The binder covers a largely hydrophobic surface of an Lsr2 family protein from Micrococcaceae, where a helical stretch lies beside β-strands and charged residues line the rim.

The target sequence is: MAQKVKIILVDDLDEGVADETVRFALDGVSYEMDLSSGNAAKLRSALEPFIAKARKTSSGRPARGRGATARNQDSAKIRQWAREHGYTVNSRGRIQAEIQEAYQKANA

The starting design, an 85-residue minibinder, is: MSDEEMVRMIAARDMRALDRMSAEIIDDAKREAAAAAGGGGGSSAAKEAVRRTTKTVNAAREILYPFIYVAARKVVERLRRRRNQ

Modelled complex:
Amino acid sequence: MAQKVKIILVDDLDEGVADETVRFALDGVSYEMDLSSGNAAKLRSALEPFIAKARKTSSGRPARGRGATARNQDSAKIRQWAREHGYTVNSRGRIQAEIQEAYQKANA
Amino acid sequence: MSDEEMVRMIAARDMRALDRMSAEIIDDAKREAAAAAGGGGGSSAAKEAVRRTTKTVNAAREILYPFIYVAARKVVERLRRRRNQ
């Protein structure tokens, strides 16, 4: 016999029906809430001035961009970092894989 | 410490962080207005822009306080379940 399971998300703010799960973080603490579409929109709109400022202040390039730079031509930054940390680097040509890995770990 | 005390501590920490960010946004708006006006006097339009920014940020902060409190409660509940596992 098949059972029918009905899952109803309860809005964490007012205990009504929740339509979505919203995740956000403040000061390094990650939060997750079940909210109606109306309350989720209210939360997102209220966060918007702070999100916009955070990007401006932190030079908040997405952390995901670190993966995109693994094979990039912006190697001057990597060479400078490597010299500061005692690596021997060539001024021309490709950067050694060991140095690229060390740079990514130090700057991840 | 009780779970309720932990909720209050977590929420208060993040509410204080929100208050600091709000003050920074308002201060930046004031600095931009002063720079645009060429000094401390400022035009009427610049003063109005600062008032709008202040109102928007303060309203947003007040809206966010209950969300932060409820979110902190969920964090404490999650930690309690892990401790009981």

Its first helix runs past target Leu26, Asp27, Phe50 and Lys53, while its second crosses from target Ala46 towards Met33 and Tyr31. All structures and all effects of replacements described here are computed predictions, not measurements. Each mutant is made from the current lead, initially the starting design, and judged against it.

In Asp14Glu+Met21Leu+Phe67Tyr, the outgoing aspartate touches target Leu26 and Tyr31, the methionine meets target Phe50, and the phenylalanine lies among target Leu13, Met33, Leu35, Asn39 and Leu43. If we introduce all three replacements, we expect steady binding, so the lead is unchanged. These contacts persist, and the new tyrosine hydrogen-bonds to the backbone of target Asn39, although binder Ile68 leaves target Leu26. Similar side chains apparently do similar work.

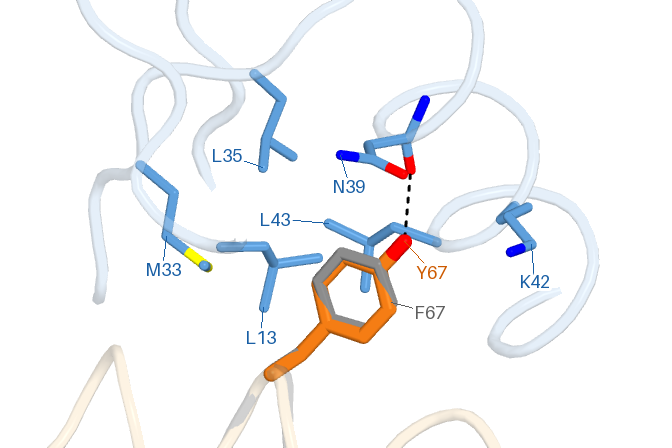
Phe67Tyr, with the old side chain gray, the new one orange, and target Leu13, Met33, Leu35, Asn39, Lys42 and Leu43 blue. Only one of the repeated predictions is pictured each time, with dashes for its possible hydrogen bonds; some don't hold up in repeat predictions, and the text doesn't count them.

Val70Lys replaces a second-helix valine resting against target Asp12, Leu13 and Met33. The mutant's predicted grip neither tightens nor loosens appreciably, and it is set aside. The lysine retains only target Leu13, suggesting that the valine's other contacts are dispensable.

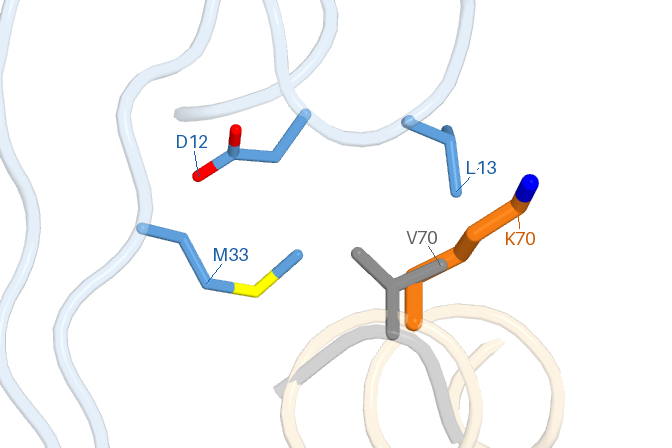
Val70Lys beside target Asp12, Leu13 and Met33.

Leu64Lys alters a second-helix leucine seated on target Ala46, Leu47 and Phe50. As far as predicted binding goes, it is severely detrimental. The binder can no longer be placed reliably, probably because this nonpolar patch offers no compensation for burying a charge.

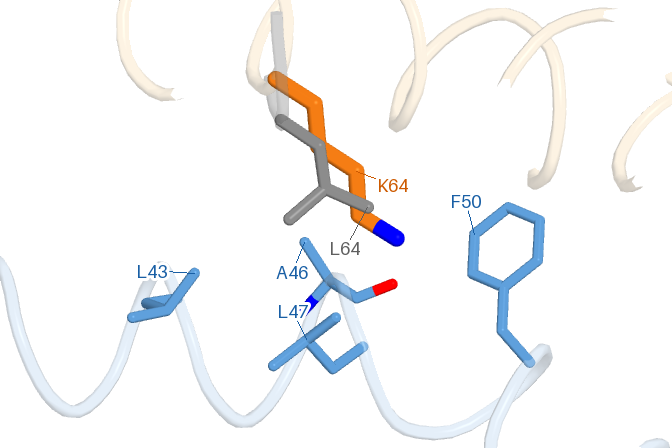
Leu64Lys, laid onto the earlier pose, with target Leu43, Ala46, Leu47 and Phe50.

Arg20Ile+Ala60Gly+Phe67His changes an arginine paired with target Asp27, an alanine against target Ala46, and the phenylalanine between the target's helix and strands. The predicted outcome is a less stable complex. The arginine's salt bridge disappears, as does that between binder Asp28 and target Lys53; glycine scarcely reaches its neighbour, and histidine loses target Leu35 and Asn39. Any of these losses could contribute.

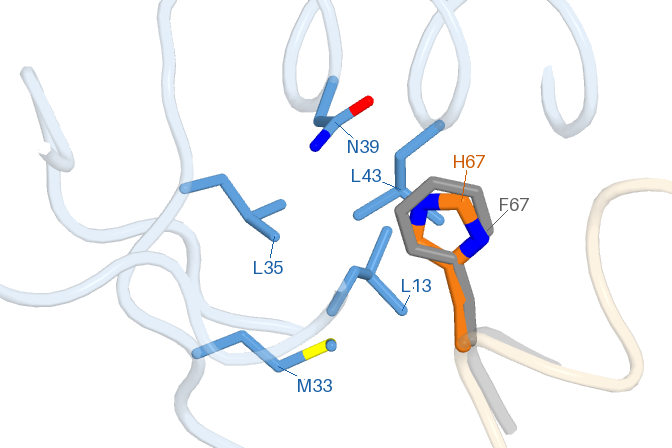
Phe67His among target Leu13, Met33, Leu35, Asn39 and Leu43.

Asp14Ser replaces a first-helix aspartate that touches target Leu26, hydrogen-bonds to Tyr31 and sits near Asp27. Compared with the current lead, it is predicted to enhance affinity, and it is carried forward. Serine keeps the packing and the hydrogen bond, while binder Arg13 gains a salt bridge to target Asp27 and binder Ile10 reaches target Tyr31. Relief of repulsion between two carboxylates is a likely contributor.

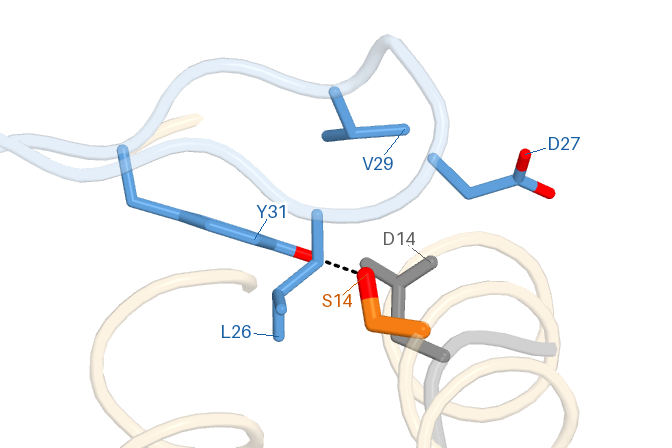
Asp14Ser with target Leu26, Asp27, Val29 and Tyr31.

Ser14Met exchanges that serine, with its contacts to target Leu26 and Tyr31, for a longer, nonpolar residue. With this replacement, the computed affinity falls. Methionine reaches target Phe24, but the hydrogen bond to target Tyr31 is gone and binder Arg13 releases target Asp27. Extra packing seems a poor substitute for these polar links.

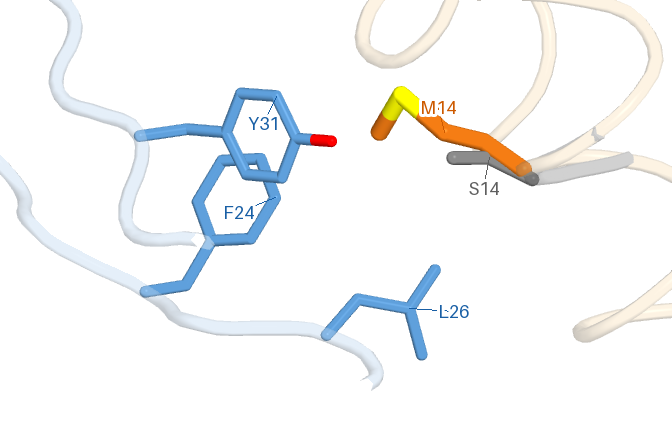
Ser14Met near target Phe24, Leu26 and Tyr31, with the old binder laid onto the new pose.

Ile63Val+Ala71Pro+Ala72Pro falls within the second helix, where the isoleucine contacts target Lys42 and Ala46, the first alanine lies against target Tyr31 and Met33, and the second grazes that tyrosine. If we introduce this set, we expect looser binding. Valine and both prolines contact the same partners, but binder Ile10 and Val75 lose target Tyr31, and binder Val70 loses target Met33. Consecutive prolines plausibly distort the helix, although their effect is not isolated.

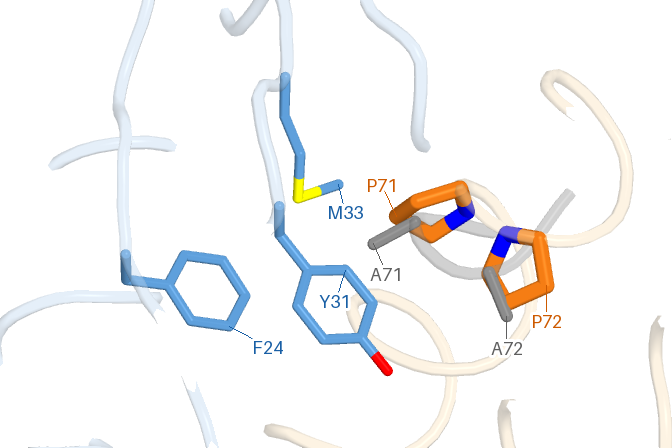
Ala71Pro+Ala72Pro with target Phe24, Tyr31 and Met33.

Leu18Arg replaces a first-helix leucine that leans on target Phe50. The modelled grip loosens greatly. Arginine still touches that ring and adds target Leu26, but binder Arg20 and Lys74 lose their respective salt bridges to target Asp27 and Asp34. A charge between hydrophobic residues probably unsettles the wider interface.

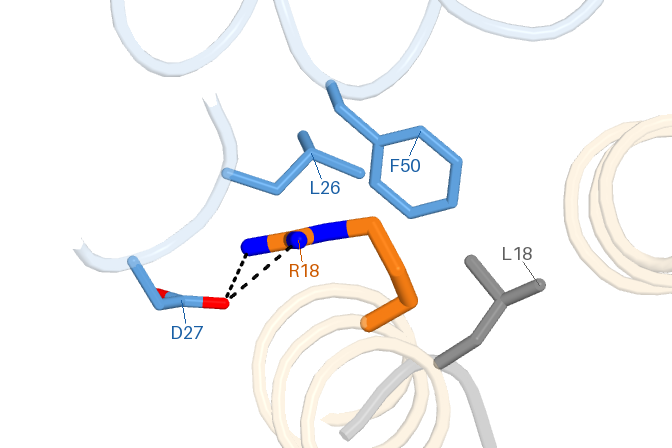
Leu18Arg with target Leu26, Asp27 and Phe50.

Ala72Tyr enlarges an alanine that only brushes target Tyr31. For predicted binding, the replacement is strongly detrimental. The new tyrosine packs against and hydrogen-bonds to target Tyr31, yet binder Ile10 loses that ring and binder Arg13 parts from target Asp27. The added bulk may displace the first helix.

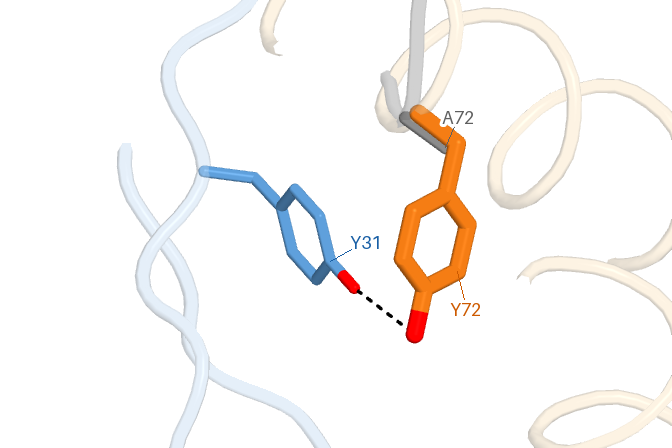
Ala72Tyr beside target Tyr31.

Arg78His changes a second-helix arginine in marginal contact with target Ser30. The computed outcome is a complex of much the same stability, and arginine stays. Histidine finds no persistent partner, so little appears to be lost or gained.

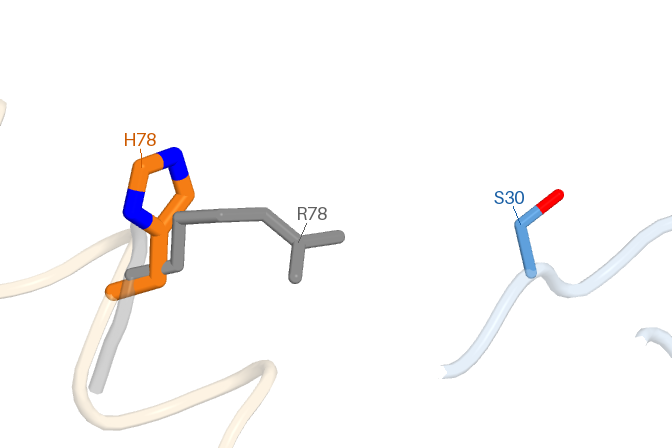
Arg78His beside target Ser30.

Glu32Tyr+Val70Lys+Leu79Glu combines replacements at two binder positions that have no lasting target contact with replacement of the valine, here touching target Asp12 and Met33. Relative to the current lead, this mutant is predicted to enhance affinity, and all three replacements are kept. Lysine contacts target Leu13 instead, binder Ala60 gains target Phe50, and the other two new residues remain unengaged. The contacts do not readily explain the gain, and because Val70Lys alone is neutral in the starting design, no single replacement can be credited.

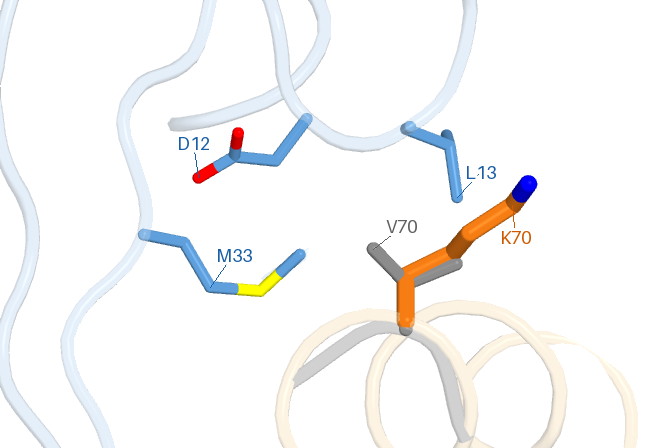
Val70Lys with target Asp12, Leu13 and Met33.

Val75Lys replaces a second-helix valine lying against target Tyr31. With it, the predicted affinity rises, and the mutant becomes the current lead. Lysine keeps that contact, adds target Val29 and hydrogen-bonds to the backbone of target Ser30, while binder Arg78 pairs with target Glu32. Lysine probably suits this strand because its hydrocarbon stem can pack while its amine reaches a carbonyl.

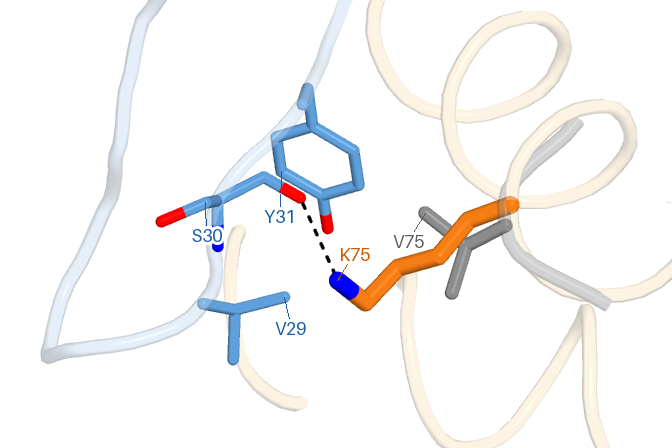
Val75Lys with target Val29, Ser30 and Tyr31.

Ala71Leu enlarges the alanine facing target Tyr31 and Met33. If we introduce it, we expect much looser binding. Leucine additionally reaches target Phe24, but binder Ser14 stops packing against target Tyr31, and binder Phe67 loses target Asn39 and Lys42. The larger residue may act as a wedge where the helix needs to lie close.

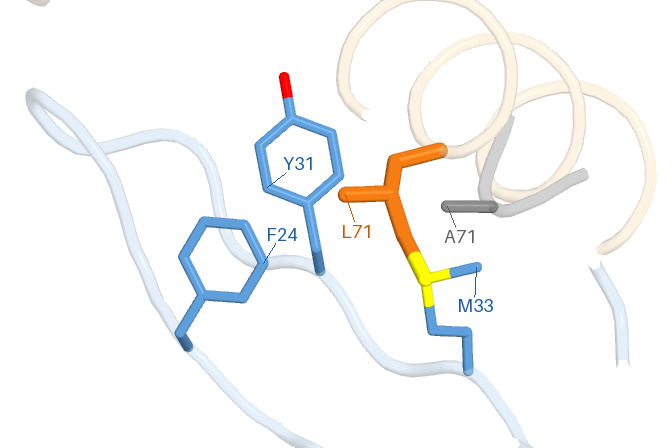
Ala71Leu with target Phe24, Tyr31 and Met33.

Ser14Asp+Ala72Ile+Lys74Tyr alters the serine bonded to target Tyr31, the alanine skimming that ring, and a lysine bridging target Asp12 and Asp34. The mutant's predicted grip loosens sharply. Tyrosine forfeits both salt bridges, and although isoleucine now rests on target Tyr31, binder Ile10 and Arg13 lose target Tyr31 and Asp27, respectively. Lost charge pairing, added bulk and the restored carboxylate may each play a part.

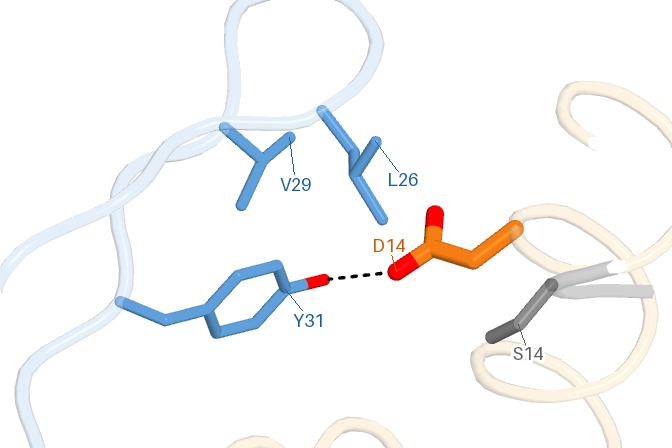
Ser14Asp with target Leu26, Val29 and Tyr31.

Leu18Phe+Ala60Ser+Leu64His changes three residues that converge on target Phe50 and between them also cover target Leu26, Ala46 and Leu47. As far as modelled binding goes, the combination is highly detrimental. No dependable arrangement of the complex emerges, so new contacts cannot be assigned. Crowding and added polarity on a hydrophobic patch are plausible causes.

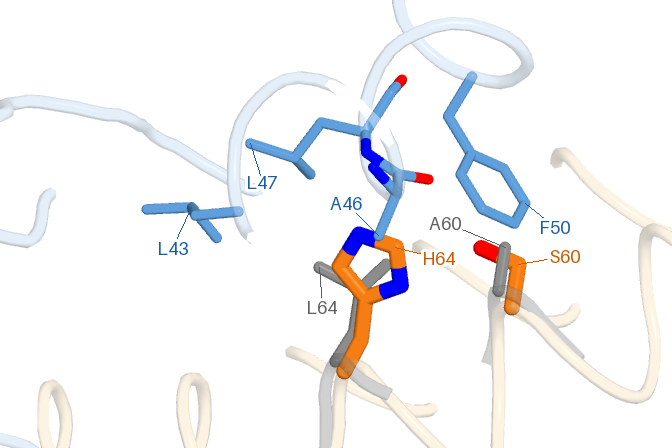
Ala60Ser+Leu64His, laid onto the earlier pose, with target Leu43, Ala46, Leu47 and Phe50.

Lys75Arg replaces the lysine that lies along target Val29 and Tyr31 and bonds to the Ser30 backbone. The predicted outcome is an essentially equally stable complex, so lysine remains. Arginine keeps the hydrogen bond without the packing, suggesting that this bond or the positive charge matters more.

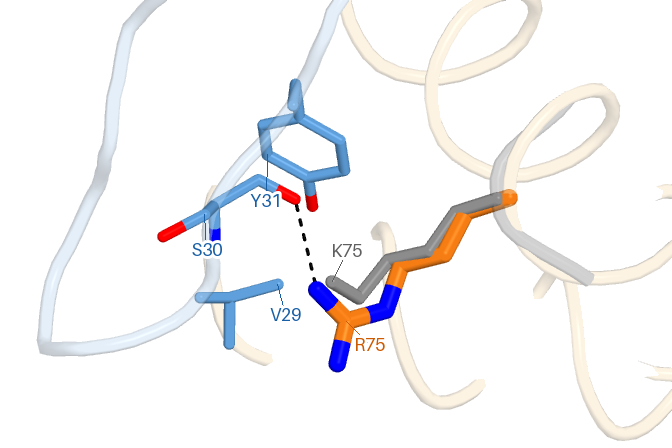
Lys75Arg with target Val29, Ser30 and Tyr31.

The best design overall carries Asp14Ser+Glu32Tyr+Val70Lys+Val75Lys+Leu79Glu. Its interface is modelled with confidence, and it is predicted to bind far better than the starting design.

Its sequence is: MSDEEMVRMIAARSMRALDRMSAEIIDDAKRYAAAAAGGGGGSSAAKEAVRRTTKTVNAAREILYPFIYKAARKKVERERRRRNQ

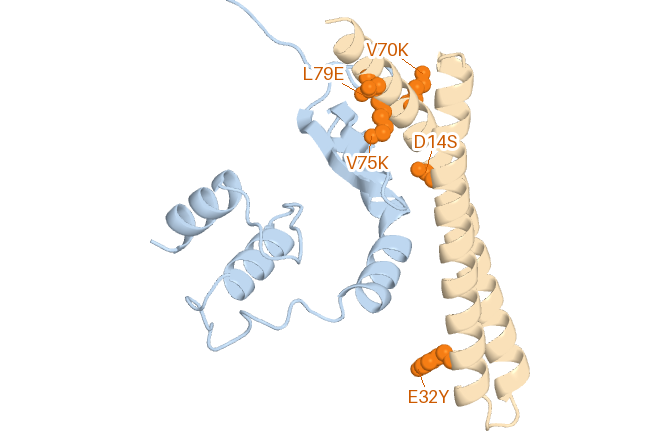
The final complex, with the target pale blue, the binder pale orange, and side chains that differ from the start as orange spheres.

Against this target, the predictions favor a hydrophobic centre: binder Leu18 and Leu64, supported by Ala60, around target Phe50, and a large aromatic residue at binder position 67, where phenylalanine serves and tyrosine appears tolerated. Near target Tyr31 they favor small residues, with an uncharged, hydrogen-bonding serine at binder position 14 and alanines at 71 and 72, together with a long, basic side chain at 75 that reaches the backbone of target Ser30.

Around the rim, the favored design pairs opposite charges, setting binder Arg13 and Arg20 against target Asp27, binder Lys74 against target Asp12 and Asp34, and binder Asp28 against target Lys53. The predictions argue against charge at binder positions 18 and 64, an acid or methionine at 14, and bulk or probably proline at 71 and 72. They also disfavor larger side chains that win a local contact at the expense of established ones elsewhere.